# Designing a Minibinder Against a Bacterial HIT Family Protein

The target is a HIT family protein from Bacteroidota, and the binder is a 66-residue minibinder.

Target sequence: MASIFSRIIAGEIPCYRVAETERAIAFLDIRPLTEGHTLVVPKAEVDSIFDLDSQDYQAVFDLVRAVAEAQKAVVPCTRIGLTVLGFEVPHAHVHVVPLRSEADLNFANPKLQLDSLELEGIAKRLRAAILVESL

Starting binder sequence: SSEAAKEAMALRNSLMKELKKRGFTHEEKKKVAAQFAQAAYDAKSEEEFMEMMREIFLQAVKEKNQ

Predicted complex (target, then binder):
């Protein structure tokens, strides 16, 4: 059975898309730690990010950088934090998280309660800010 | 509408490609993209959003030529 991220990539499950390139996709986390918390996911269904081939690995982190730049332009934050966990979904993904402090990057924290209108508005602004034309 | 939103995104992407063709640097394109993102927040319709992006683009081109 395909992962939930592969189903999102195939268009079977909706998402709040931020960007899509040939090899990767970015969309909002619907259980966000902070406003703009985004997942960057390779289109290849590989469990560990460190088992990705070089092209897919590079494509993921190129998109991570583009997402982080867009987040800095759109969301009030001091820094962008990155983390790779992978316990819940066996499909490589990078969390790209706008931070105001180190404490914001803690998965034990309460998640923001954003409705669909708020999530779509954030995604629209990130889509408008992102620079992926060279990827 | 969904059609208007797709049209606005297509316009955004075409304007960014045009900035690249005109020799805008990465940092210059980031500034324009941030203005597009603010327009996405401020606009009351997709039609207004598209008009705002056209105005931002034209102003950016004008300033680069000065």
């Amino acid at each position: 059975m395909a992962s939930i991220f592969s189903r999102i990539i195939a268009g079977e499950i909706p998402c709040y898309r931020v960007a899509e390139t040939e090899r990767a996709i970015a969309f909002l986390d619907i259980r966000p730690l902070t406003e703009g918390h985004t997942l960057v996911v390779p289109k290849a269904e590989v469990d560990s990010i460190f088992d990705l081939d070089s092209q897919d690995y590079q494509a993921v982190f190129d998109l991570v950088r583009a997402v982080a730049e867009a987040q800095k332009a759109v969301v009030p934050c001091t820094r962008i934090g990155l983390t790779v966990l992978g316990f819940e979904v066996p499909h490589a993904h990078v969390h790209v998280v706008p931070l105001r402090s180190e404490a914001d990057l803690n998965f034990a924290n309460p998640k923001l309660q954003l409705d669909s209108l708020e999530l779509e508005g954030i995604a629209k602004r990130l889509r408008a800010a992102i620079l992926v034309e060279s990827l | 509408s969904s059609e208007a939103a797709k049209e606005a995104m297509a316009l955004r992407n075409s304007l960014m490609k045009e900035l690249k063709k005109r020799g805008f640097t990465h940092e210059e394109k980031k500034k324009v993209a941030a203005q597009f993102a603010q327009a996405a927040y401020d606009a009351k319709s997709e039609e207004e959003f598209m008009e705002m992006m056209r105005e931002i683009f034209l102003q950016a081109v004008k300033e680069k030529n000065q």

The structures here, and the effects read from them, come from computational prediction scored at the binding interface, not from laboratory measurement.

## 1. A40S

Q: A40 sits on the binder's helix 2, packed against K124 and R125 of the target. What happens when mutation A40S adds a hydroxyl group there?

A: The predicted effect is strongly negative. S40 now only grazes K124 and R125, along with the target's A128. Serine is nearly as small as alanine but polar, so the likely loss is nonpolar contact at a tightly packed spot. The parent sequence keeps A40.

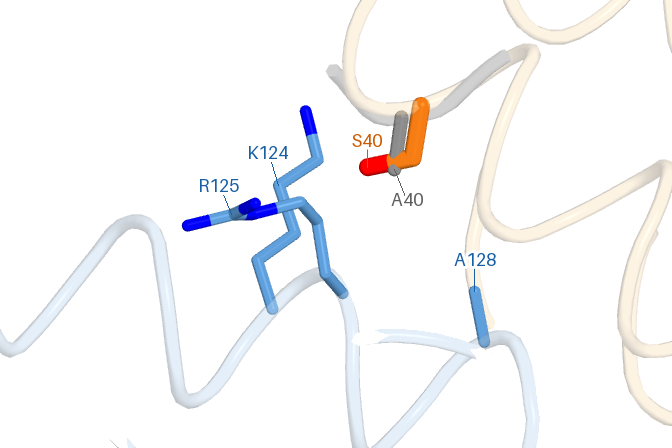
Close-up of A40S, with the old side chain in gray, the new one in orange and the target's K124, R125 and A128 in blue. Each close-up shows one of several predicted models, with close polar atoms joined by dashes; a bond that most other predictions lack is treated as absent in the text.

## 2. M16I

Q: On helix 1 of the binder, M16 makes only slight contact with the target's L131. Does the mutation M16I, which swaps a flexible side chain for a branched one, change that?

A: It does, and the predicted effect is positive. I16 settles against L131 in a way M16 did not. Both residues are nonpolar, so a plausible reason is that the more compact, branched isoleucine suits this leucine better. M16I is carried forward into the parent sequence.

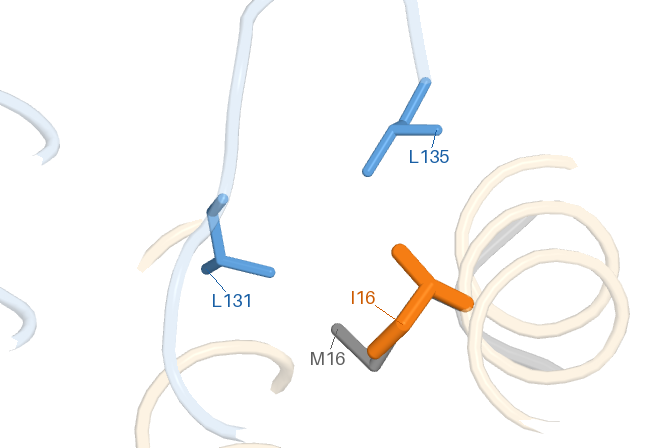
Close-up of M16I beside the target's L131 and L135.

## 3. N13M

Q: N13, also on helix 1, has no lasting contact with the target. Could the mutation N13M, bringing a longer and greasier side chain, find one?

A: M13 finds none, and the predicted effect is strongly negative. Elsewhere the design even gains contacts: the binder's K29 forms a salt bridge with the target's E133, and A37 packs on A128. The contacts therefore don't explain the drop. One possibility is that a nonpolar side chain without a partner is a poor trade for a polar one. N13 stays.

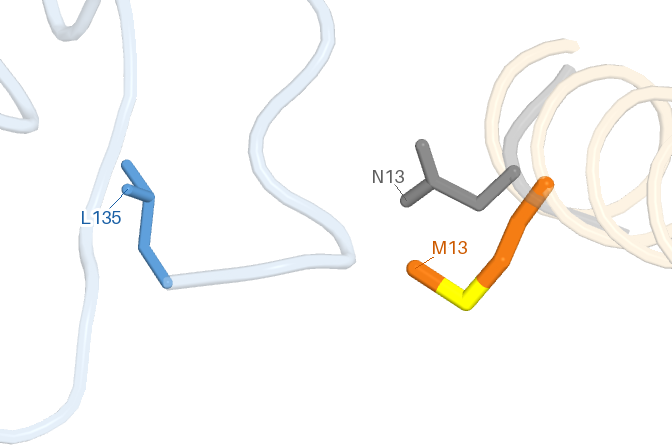
Close-up of N13M, with the target's L135 drawn nearby.

## 4. A37L

Q: A37 lies on helix 2 of the binder, against R125 and A129 of the target. How does the interface take the mutation A37L, which puts a much larger nonpolar side chain in the same place?

A: Badly, by the prediction: the effect is strongly negative. The model no longer places the binder with confidence, so no new contacts can be read. Leucine is probably too bulky for a position where alanine already touches the target. The parent sequence is unchanged.

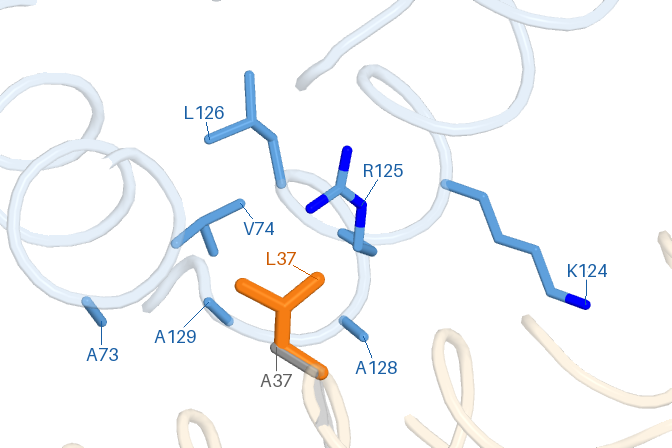
Close-up of A37L, laid onto the earlier design's pose, with the target's A73, V74, K124, R125, L126, A128 and A129.

## 5. A33F

Q: One helical turn before A37, the binder's A33 packs on A129 and L131 of the target. Both are nonpolar, so would the mutation A33F give them more to hold?

A: The predicted effect is strongly negative, and again the model offers no trustworthy placement of the binder. The size of the phenylalanine ring is the likely problem, since matching polarity does not help a side chain that has no room. A33 remains in the parent sequence.

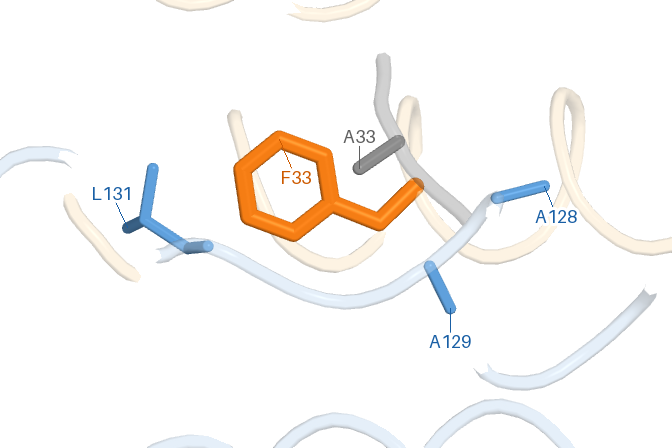
Close-up of A33F with the target's A128, A129 and L131.

## 6. L58E

Q: L58 is on helix 3 of the binder and has no steady contact with the target. What does the mutation L58E, from nonpolar to negatively charged, do so far from the partner?

A: The predicted effect is positive, although E58 touches the target no more than L58 did. No contact accounts for the gain. Glutamate is generally more at ease in water than leucine, which may matter if this position is exposed. The parent sequence now carries L58E alongside M16I.

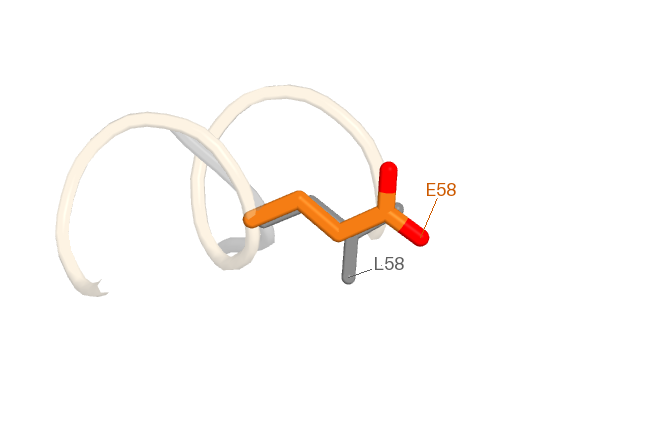
Close-up of L58E, where no target residue is close enough to be drawn.

## 7. N13Y

Q: In the current parent sequence, the binder's N13 just brushes the target's L135. Can the mutation N13Y, with a large aromatic ring, turn that into a real contact?

A: No, and the predicted effect is negative. Y13 has no steady contact with the target, and the binder's K17 stops packing on L135. There are gains too: the side chain of R12 hydrogen-bonds to the backbone of R127, K29 forms a salt bridge with E133, and A37 packs on A128. The contacts are mixed, but a bulky ring that finds no partner is a reasonable suspect. N13 is kept.

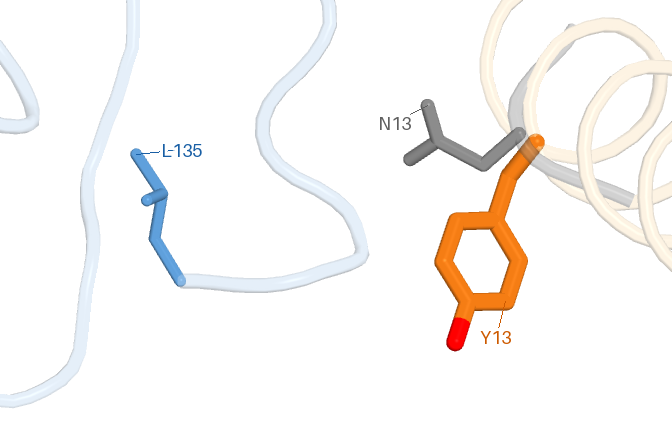
Close-up of N13Y near the target's L135.

## 8. H26K

Q: H26, on helix 2 of the binder, hydrogen-bonds to the target's E69 and packs on L131. Would the mutation H26K, which introduces a full positive charge, serve the acidic E69 better?

A: K26 does form a salt bridge with E69, yet the predicted effect is strongly negative. The new lysine also lies close to the target's positively charged R65, its packing on L131 is gone, and the binder's K30 no longer packs on E69. Repulsion from R65 and the lost packing probably outweigh the new salt bridge. H26 stays.

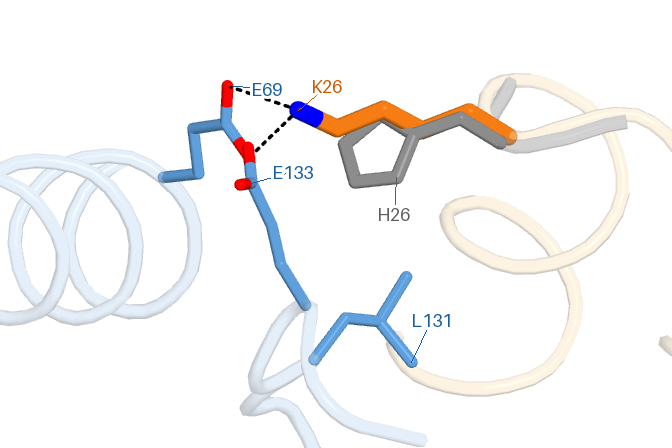
Close-up of H26K with the target's E69, L131 and E133.

## 9. Y41Q

Q: Y41 packs on the target's R125 from helix 2 of the binder. Is its aromatic ring needed, or will the mutation Y41Q do as well?

A: The predicted effect is neutral. Q41 still packs on R125, while K17 elsewhere on the binder loses its contact with L135. The ring seems dispensable here, perhaps because an uncharged polar chain can also lie against arginine. With nothing gained, the parent sequence keeps Y41.

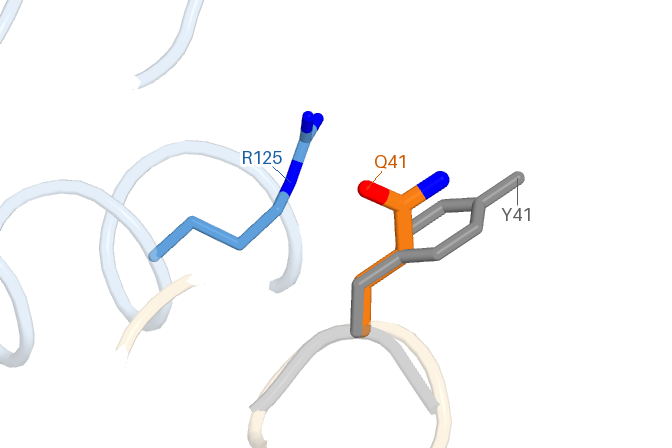
Close-up of Y41Q against the target's R125.

## 10. E46R

Q: E46, on helix 3 of the binder, forms a salt bridge with the target's K124. What does reversing its charge with the mutation E46R do?

A: The salt bridge disappears, R46 makes no steady contact with the target, and the predicted effect is negative. Like charges repel, so an arginine facing a lysine is a likely cause. E46 is retained.

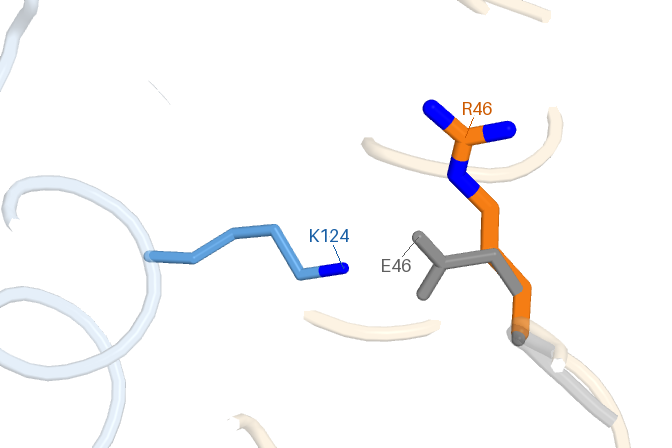
Close-up of E46R by the target's K124.

## 11. Y41E

Q: Back at position 41, Y41 still packs on the target's R125. What if the mutation Y41E places a negative charge beside that arginine?

A: The predicted effect is positive. E41 keeps packing on R125, and elsewhere I16 gains contact with E133 while K29 forms a salt bridge with the same residue. K17 loses its packing on L135. Attraction between opposite charges probably helps, which fits the neutral result for the uncharged glutamine. Y41E joins M16I and L58E in the parent sequence.

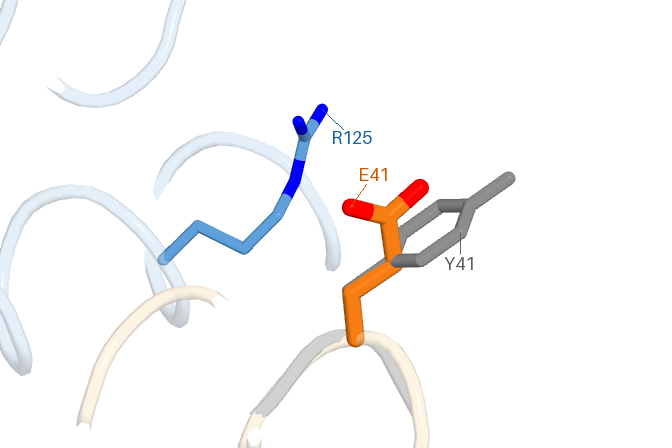
Close-up of Y41E against the target's R125.

## 12. A37V

Q: A37 packs on the target's R125 and A129. Is the mutation A37V, a smaller step up in size than leucine, easier to fit?

A: The predicted effect is strongly negative. V37 actually touches more of the target, reaching V74, R125, A128 and A129, and K30 gains a salt bridge with E69. But I16 loses its contact with E133, K29 its salt bridge with E133, and A33 its packing on L131. The extra bulk may shift the binder away from those contacts. A37 stays.

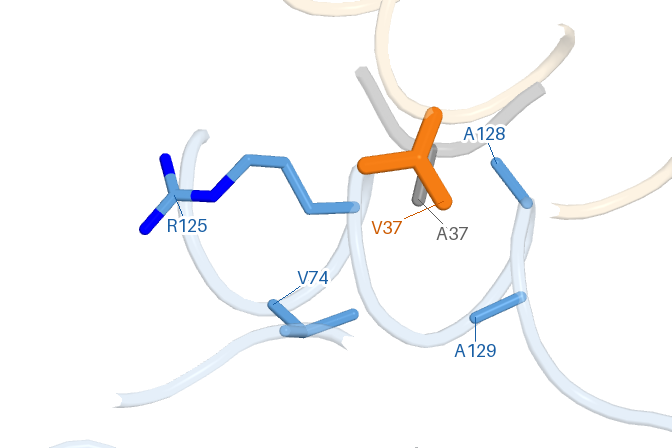
Close-up of A37V with the target's V74, R125, A128 and A129.

## 13. K30R

Q: K30, on helix 2 of the binder, packs on E69 and L131 of the target. Does the mutation K30R, which keeps the positive charge, preserve its role?

A: It does not, and the predicted effect is strongly negative. R30 ends up near the target's K72, another positive charge, and loses the old packing. R12 and N13 pick up new contacts along V132 to S134, but R12 gives up its hydrogen bond to the backbone of A128, and both I16 and H26 lose packing. Arginine's larger head group and the nearby like charge are plausible causes. K30 is kept.

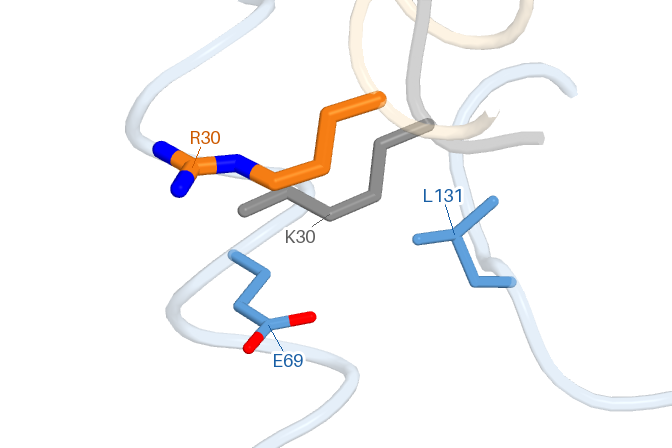
Close-up of K30R with the target's E69 and L131.

## 14. A40R

Q: A40 packs on the target's K124 and R125. Can the mutation A40R work with a long, charged side chain at this spot?

A: R40 still packs on both residues, but the predicted effect is negative. K17 and K29 gain contacts with L135, while K29 loses its salt bridge with E133 and its packing on L131, and I16 loses E133. Adding a positive charge beside a lysine and an arginine is the likely fault. The parent sequence keeps A40.

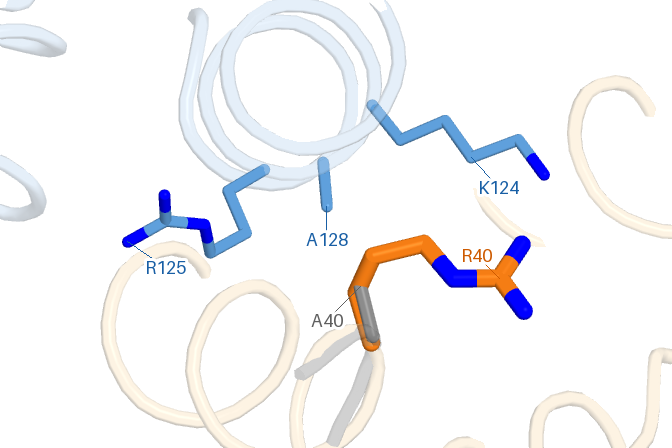
Close-up of A40R with the target's K124, R125 and A128.

## 15. R12A

Q: From helix 1 of the binder, the side chain of R12 hydrogen-bonds to the backbone of A128 and I130 and packs on A128. How much rests on it, if the mutation R12A cuts it short?

A: A great deal, it seems: the predicted effect is strongly negative, and the model loses confidence in where the binder sits. Alanine's short side chain cannot make those hydrogen bonds, which is the probable reason. R12 remains.

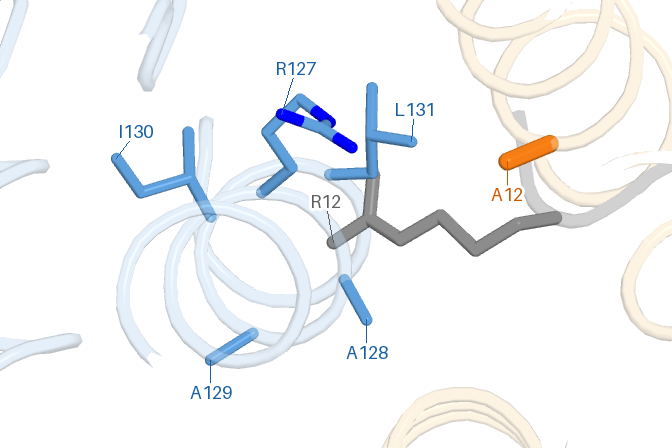
Close-up of R12A with the target's R127, A128, A129, I130 and L131.

## 16. A33G

Q: A33 packs on A129 and L131 of the target. If phenylalanine is too much here, what about the mutation A33G, which removes the side chain altogether?

A: The predicted effect is negative. G33 only skims A128 and A129. R12 and N13 gain contacts along V132 to S134, but I16, H26 and K29 lose theirs with L131 or E133. Losing the methyl group removes nonpolar contact, and glycine also tends to loosen a helix. A33 stays.

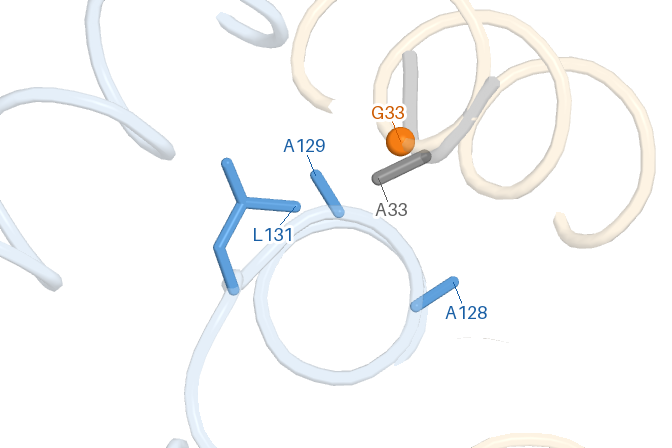
Close-up of A33G with the target's A128, A129 and L131.

## The final design

The best design carries M16I, L58E and Y41E, and its predicted improvement over the starting sequence is large.

Final binder sequence: SSEAAKEAMALRNSLIKELKKRGFTHEEKKKVAAQFAQAAEDAKSEEEFMEMMREIFEQAVKEKNQ

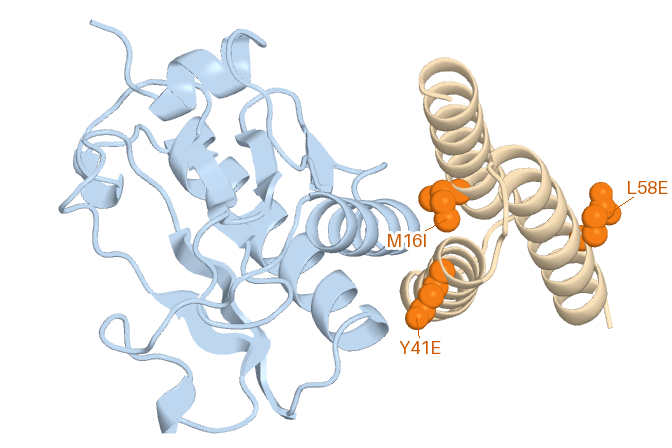
The whole final complex, with the target in pale blue, the binder in pale orange and the side chains that differ from the start as orange spheres.

## What this target wants from a binder

The predictions favor a binder whose helix 2 lies close against the target's K124 to L131 stretch. Positions 33, 37 and 40 want alanine: larger side chains fare worse at all three, and so do glycine at 33 and serine at 40.

Around that core, charge matters. The target's K124 and R125 favor glutamate at positions 46 and 41, and added positive charge near them is best avoided. On the other side, E69 and E133 favor H26, K30 and K29, though K29 was never varied. Charge alone is not enough there, since H26K and K30R both do badly near the target's R65 and K72.

R12 looks essential for its hydrogen bonds to the target's backbone, and isoleucine at 16 suits L131. M9, F36 and F49 add nonpolar contact but were not tested. Away from the interface the lessons are less certain: N13 is better left alone than made large and nonpolar or aromatic, and glutamate at 58 helps for reasons the contacts do not show.